# Nanobody mutations against a GIY-YIG nuclease family protein

Target, a GIY-YIG nuclease family protein from Bacteroidota: MKTKKELKDQYKQMEFPMGVFQVKCTVNEKVLVDNSVDIESKWNRHRMELKFGNHKNKDLQSDWNNYGEDKFVVETLSVLKKSEEENVNYNKELKALQNLIIEERKIENTY

Starting nanobody, numbered sequentially along the chain: QVQLVESGGGSVQAGGSLRLSCAASGNTSGIDEMGWFRQAPGKEREGVAALLVRTGATYYADSVKGRFTVSLDNAKNTVYLQMNSLKPEDTALYYCAALRMLRGGPFDLFQPYYYWGQGTQVTVSA

This is the structural model for those sequences.
Amino acid sequence: MKTKKELKDQYKQMEFPMGVFQVKCTVNEKVLVDNSVDIESKWNRHRMELKFGNHKNKDLQSDWNNYGEDKFVVETLSVLKKSEEENVNYNKELKALQNLIIEERKIENTY
Amino acid sequence: QVQLVESGGGSVQAGGSLRLSCAASGNTSGIDEMGWFRQAPGKEREGVAALLVRTGATYYADSVKGRFTVSLDNAKNTVYLQMNSLKPEDTALYYCAALRMLRGGPFDLFQPYYYWGQGTQVTVSA
Repeated sequence: MKTKKELKDQYKQMEFPMGVFQVKCTVNEKVLVDNSVDIESKWNRHRMELKFGNHKNKDLQSDWNNYGEDKFVVETLSVLKKSEEENVNYNKELKALQNLIIEERKIENTY
Repeated sequence: QVQLVESGGGSVQAGGSLRLSCAASGNTSGIDEMGWFRQAPGKEREGVAALLVRTGATYYADSVKGRFTVSLDNAKNTVYLQMNSLKPEDTALYYCAALRMLRGGPFDLFQPYYYWGQGTQVTVSA
């Protein structure tokens, strides 16, 4: 069993978590729920698309342009641990987790 | 507590090239992104190019794609903007920006915090 120090060191050494997250507009509480094997990388992709005006979700793009970047936050809703097995297809598991979280938390105010 | 100093601006004729530099100093650990914005007279400031420090991925405004290249020298904490095939509409005050993501925890990303340089003028004559 890992010590508290070893867990803390592993945590600090982790790249970004895999799981389900949401991008939330703090003005109207609308969210875009998404999933990724690397949440921070996926958020950076959203942020760059929004910054340069190329995001596919036009309502999100509009609110981004109108309210500004500082009105948006990212929240992790659930973390999916990586398996030690090779060749695991996380995409199905992440999508299933996302659907479960949306239903469980009754997330309705969405982009 | 991050200081950014731009250099390399100036005047050039259309079709010419310039290379902007931005040296970062102070507490530069944990910077997530570096990039360039510009502001022409009477216009809003717009993003030009950005580089994600962790991955090296680069992003560009459509108006400069294929002509401008952003790059980072980690050893010197310096970001560059190579500007080729310059047009009069590229005339603007160019700002270096560094971004640190303010986090509430290891899994939560809250908001970017920007550090800005003083700006360097680029003027492109017809």

All structures and binding effects described here came from computational prediction, not laboratory measurement.

## 1. L52F and P112Q

The predicted affinity of L52F/P112Q declined from the baseline, the starting nanobody. Leu52 in CDR2 had packed against target Asn44 and Met48, and Pro112 in CDR3 against target Glu69. No reliable complex emerged, perhaps because phenylalanine crowded the site or glutamine loosened the loop.

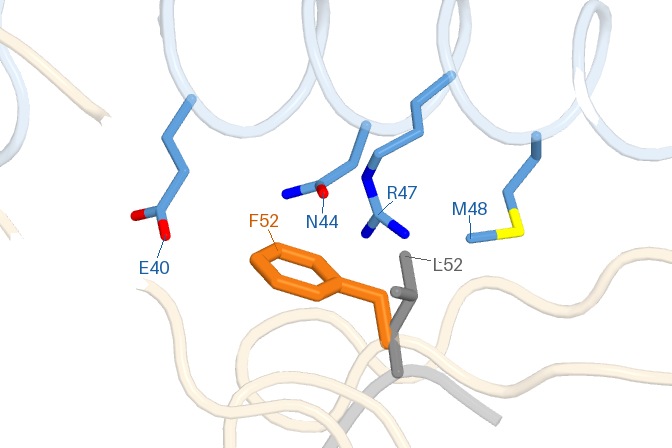
L52F near target Asn44 and Met48, with the old side chain gray, the new orange and target residues blue. Dashes in these pictures mark polar contacts in a single prediction; a bond that most other predictions lack is treated as absent in the text.

## 2. D32N and L109P

Computed against the baseline, D32N/L109P was negative for binding, and its placement was uncertain. Neutralizing CDR1 Asp32 should have eased repulsion from target Glu40. However, CDR3 Leu109 had grazed target Val73 and Val74, and a proline, rigid and lacking a backbone NH, may have fitted poorly beside that strand.

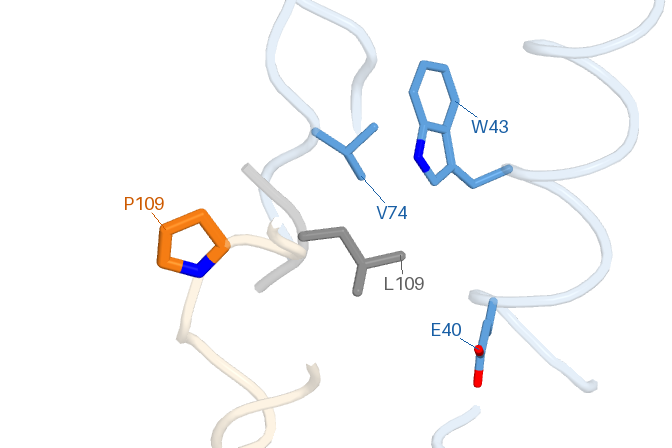
L109P near target Glu40, Trp43 and Val74.

## 3. F107Y and D108L

With F107Y and D108L applied, predicted binding was reduced. In CDR3, Tyr107 still only brushed target Thr76, while Leu108 brushed target Glu75 as well as Val74. Binder Met101 gained packing on target Trp43, and binder Phe110 a backbone hydrogen bond with target Val74, so the contacts did not explain the decline.

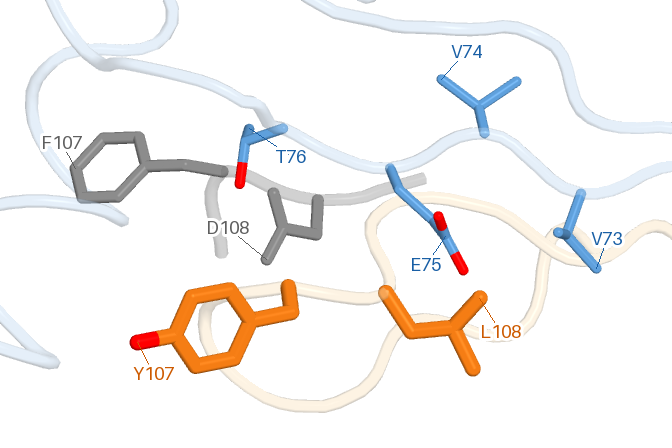
F107Y and D108L beside target Val73 to Thr76.

## 4. E33Y and D108T

In the E33Y/D108T mutant, the modelled interaction was greatly weakened, with no dependable binding mode. CDR1 Glu33 had formed salt bridges with target Arg47 and Lys51 and packed against Met48. Losing that charge seemed costlier than replacing Asp108, which had only skimmed the target.

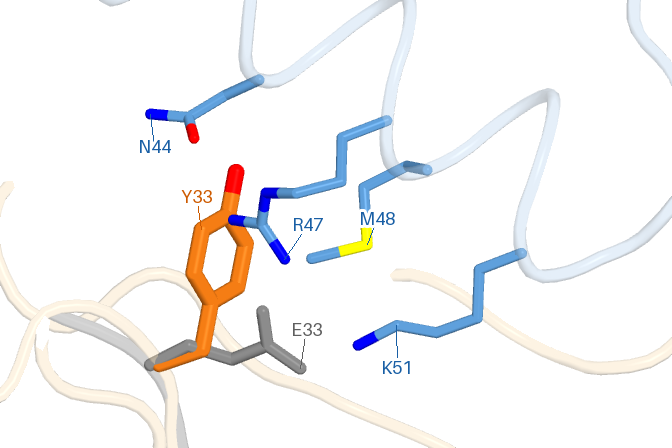
E33Y near target Arg47, Met48 and Lys51.

## 5. Y59E and D108I

Y59E and D108I rendered the nanobody far less sticky in the prediction, leaving its position unresolved. CDR2 Tyr59 had rested on target Met48 and Phe52, a nonpolar patch that would poorly compensate a glutamate for shedding water. The effect of isoleucine at the marginal position 108 could not be separated.

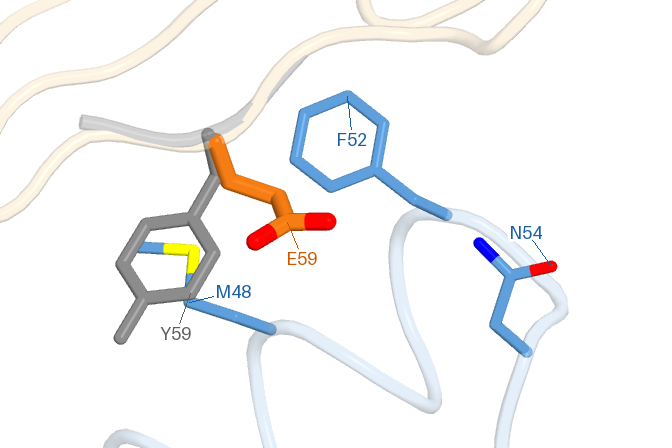
Y59E near target Met48 and Phe52.

## 6. E33L and Y114N

For E33L/Y114N, predicted affinity fell steeply, and no convincing complex formed. Leucine could not reproduce the salt bridges of binder Glu33. Asparagine was probably too short to replace CDR3 Tyr114, which had hydrogen-bonded to target Lys51 and Glu69 and packed against the latter.

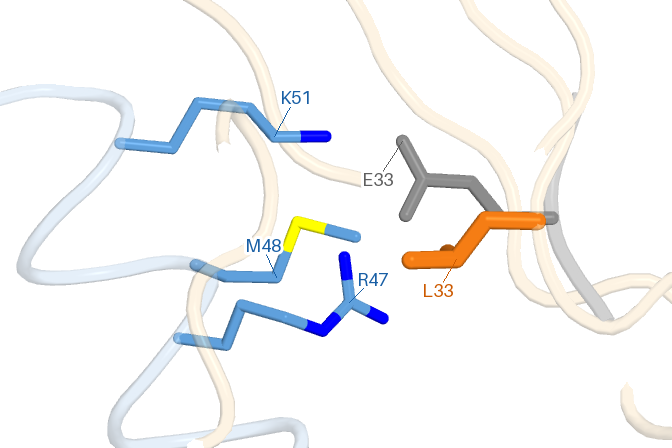
E33L near target Arg47, Met48 and Lys51.

## 7. D32P and L52S

The computed outcome of D32P/L52S was strongly negative, without a trustworthy placement. Proline removed a charge near target Glu40 but may have distorted CDR1. Serine offered little of leucine's surface to target Asn44 and Met48. Together with L52F, this suggested that position 52 suited a medium aliphatic side chain.

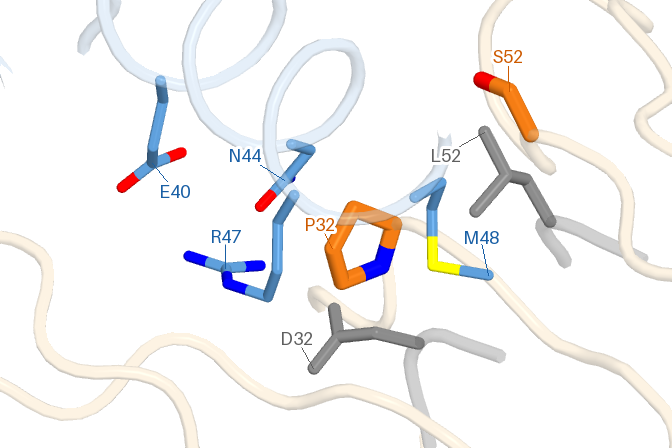
L52S and D32P near target Glu40, Asn44 and Met48.

## 8. Y59T and D108T

With Y59T and D108T in place, expected binding was sharply reduced and the docking uncertain. Threonine, although uncharged, was presumably too small to cover target Met48 and Phe52 as tyrosine had. The accompanying loss of Asp108 may also have contributed.

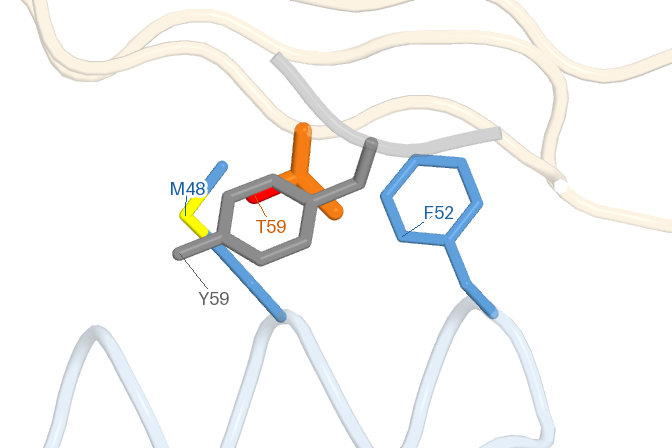
Y59T near target Met48 and Phe52.

## 9. Y59W and Y114H

In the Y59W/Y114H mutant, the predicted interaction was severely weakened, with no credible arrangement. Both positions stayed aromatic, but tryptophan may have been too bulky against target Met48 and Phe52, and histidine too short to reach target Lys51 and Glu69.

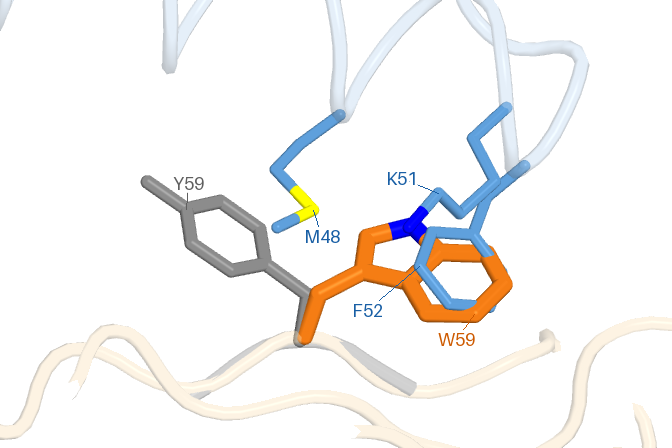
Y59W near target Met48, Lys51 and Phe52.

## 10. A50F and R103N

A50F and R103N made the modelled binder much less adherent, and it found no settled position. CDR2 Ala50 had fitted against target Met48 and Phe52, probably leaving no room for a ring. Asparagine also lacked the charge with which CDR3 Arg103 had paired with target Glu40.

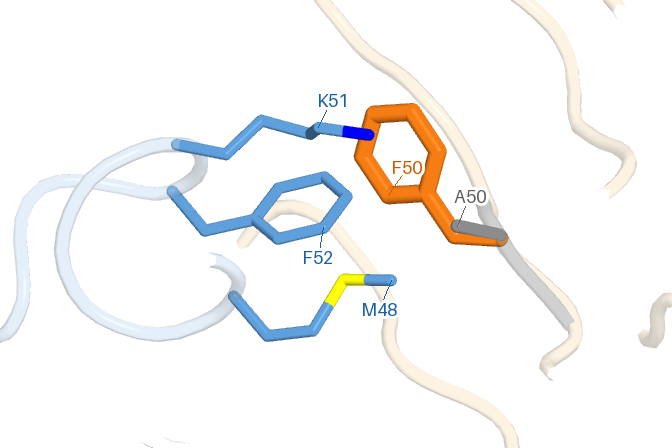
A50F near target Met48, Lys51 and Phe52.

## 11. Y59H and F110L

Predicted affinity for Y59H/F110L dropped far below the baseline, again without a reliable complex. Histidine offered target Met48 and Phe52 a smaller, more polar ring, while CDR3 Phe110 had only grazed target Val74. Every substitution of Tyr59 had now fared badly, suggesting that its particular shape mattered, although none was tested alone.

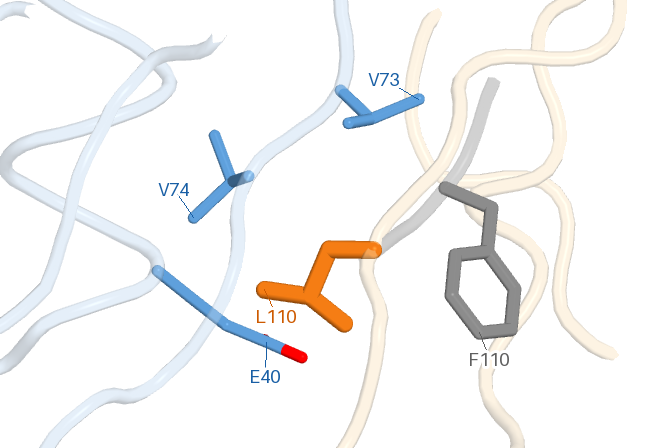
F110L near target Glu40, Val73 and Val74.

## 12. R54S and Y114S

Computed against the baseline, R54S/Y114S was markedly unfavorable, and its binding mode was unresolved. CDR2 Arg54 had formed a salt bridge with target Asp38. Serine could supply neither that charge nor the reach of Tyr114 toward target Lys51 and Glu69.

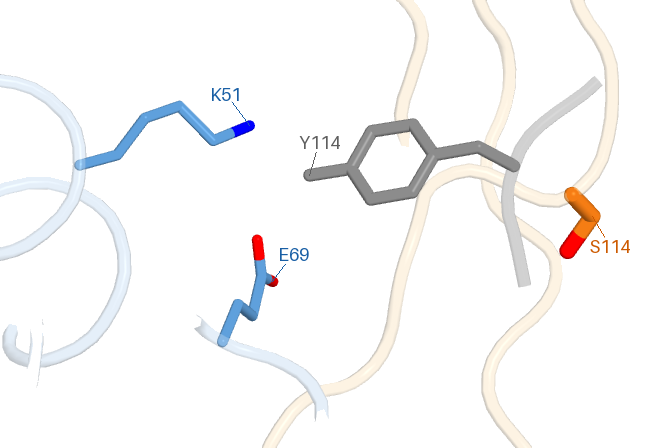
Y114S near target Lys51 and Glu69.

## 13. M101L and F107L

With M101L and F107L applied, predicted binding was roughly maintained. In CDR3, Met101 had packed on target Arg47, whereas Leu101 only brushed it and target Glu40, Trp43 and Asn44. Binder Leu99 took up packing on that arginine, possibly compensating, and Leu107 remained in faint contact with target Thr76. The baseline was kept.

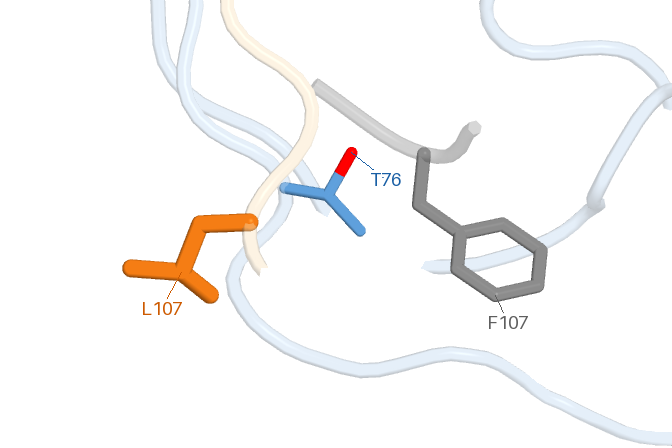
F107L near target Thr76.

## 14. L99M and F110L

In the L99M/F110L mutant, the modelled interaction was strengthened, and both CDR3 mutations entered the baseline. Leu99 had merely skimmed target Arg47 and Glu69, whereas the longer Met99 packed against the arginine. Leu110 nestled against target Glu40, Trp43 and Val74, forming a backbone hydrogen bond with the valine.

Binder Met101 also gained packing on target Trp43, while binder Arg103 and Tyr114 hydrogen-bonded to the target's Glu15 backbone and Arg47, respectively. The loop had apparently seated more closely. Since F110L was tolerated here, Y59H became the likelier cause of the decline in mutant 11.

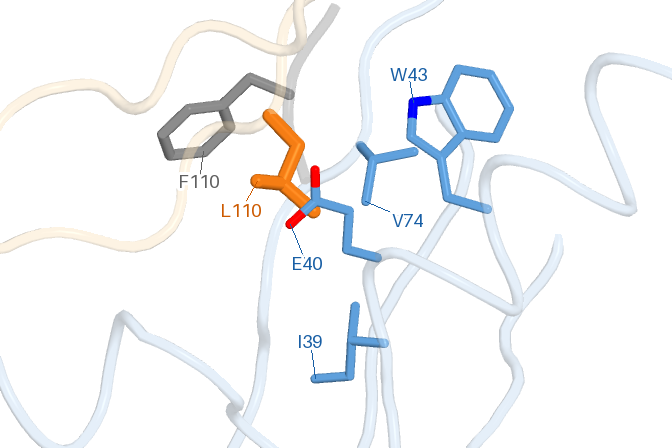
F110L near target Ile39, Glu40, Trp43 and Val74.

## 15. S29F and P106Y

S29F and P106Y left the nanobody far less sticky than the new baseline in the prediction. CDR1 position 29 made no lasting target contact with either side chain. CDR3 Pro106 had packed against target Tyr11, a contact that tyrosine lost, and removing the proline may also have changed the loop's shape.

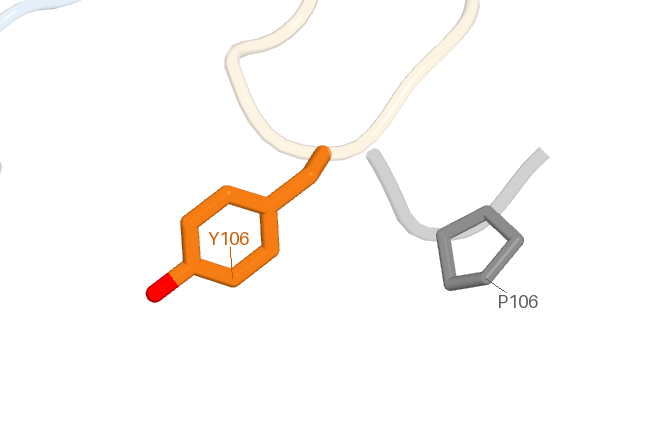
P106Y, with no target residue close enough to be drawn.

## 16. D108S and P112E

Predicted affinity declined heavily with D108S/P112E. Ser108, like aspartate, brushed target Val74 and Thr76. Glu112 retained proline's packing on target Arg47, added a salt bridge to it and hydrogen-bonded to target Trp43, but lay near the like-charged target Glu69.

Meanwhile, binder Met99 lost its packing on target Arg47, binder Leu110 its packing on target Glu40, and binder Arg103 its bond to target Glu15. Repulsion and a shifted loop plausibly outweighed the new bonds.

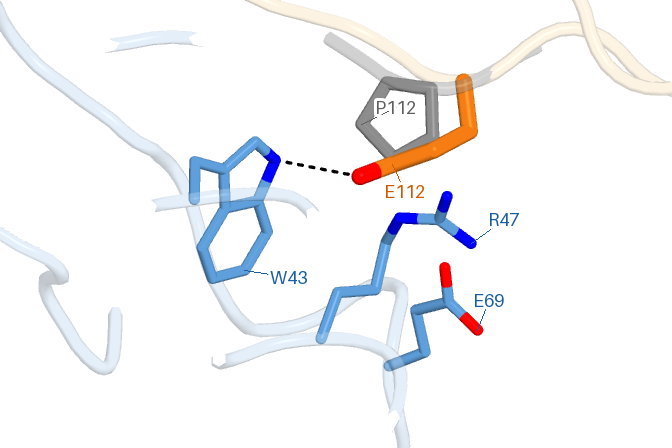
P112E near target Trp43, Arg47 and Glu69.

## 17. A57E and M101H

The computed outcome of A57E/M101H was positive for binding, and both mutations were retained. CDR2 Ala57 had made no persistent contact, whereas Glu57 packed against target Arg45 and formed a salt bridge with it. His101 exchanged methionine's packing on target Trp43 for a hydrogen bond and packed on target Arg47.

Framework Phe37 and Ala61 came to rest on target Lys51 and Phe52, respectively, and binder Arg54 hydrogen-bonded to target Ser41. These gains apparently outweighed the loss of binder Leu110's packing on target Glu40 and Trp43 and of binder Arg103's bond to target Glu15. Neither mutation could be credited alone.

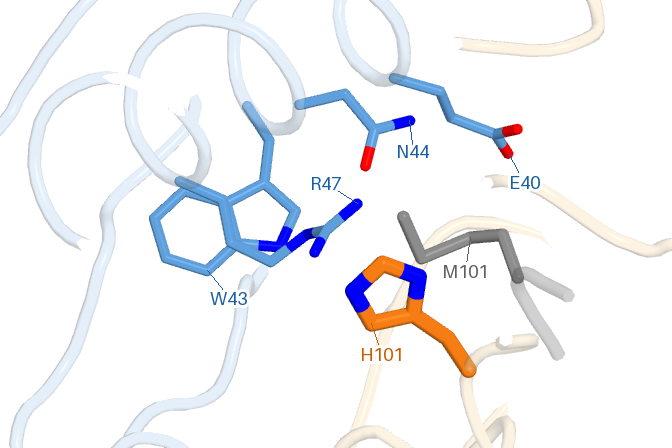
M101H near target Glu40, Trp43, Asn44 and Arg47.

## The resulting design and the target's preferences

The best design carried A57E, L99M, M101H and F110L. Its predicted binding far exceeded that of the starting nanobody, although confidence in the interface was only moderate.

Final sequence: QVQLVESGGGSVQAGGSLRLSCAASGNTSGIDEMGWFRQAPGKEREGVAALLVRTGETYYADSVKGRFTVSLDNAKNTVYLQMNSLKPEDTALYYCAAMRHLRGGPFDLLQPYYYWGQGTQVTVSA

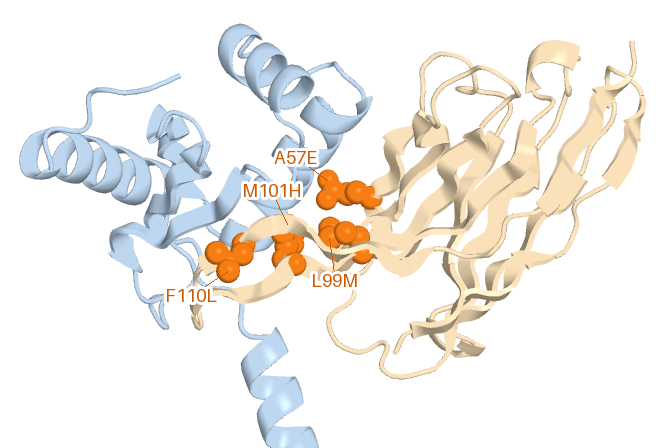
The final complex, with the target pale blue, the binder pale orange and the mutated side chains as orange spheres.

The predictions favored charge complementarity along the target's helical face and neighboring loop. Binder Glu33 met target Arg47 and Lys51, and binder Glu57 met target Arg45, while binder Arg54 and Arg103 paired with target Asp38 and Glu40. Around target Met48 and Phe52, they favored a small residue at binder position 50, leucine at 52 and tyrosine at 59.

In CDR3, they favored histidine at 101 to hydrogen-bond with target Trp43, and Pro112 and Tyr114 against target Glu69. Binder Phe107, Leu109 and Leu110 provided nonpolar packing along the target strand from Val73 to Val79, secured by hydrogen bonds involving the backbone at target Val74 and Thr76.

The models disfavored removing the paired charges, resizing the side chains over the nonpolar patch, shortening Tyr114, replacing the CDR3 prolines and placing an acid beside target Glu69. Because every mutant combined two mutations, these preferences remained inferences.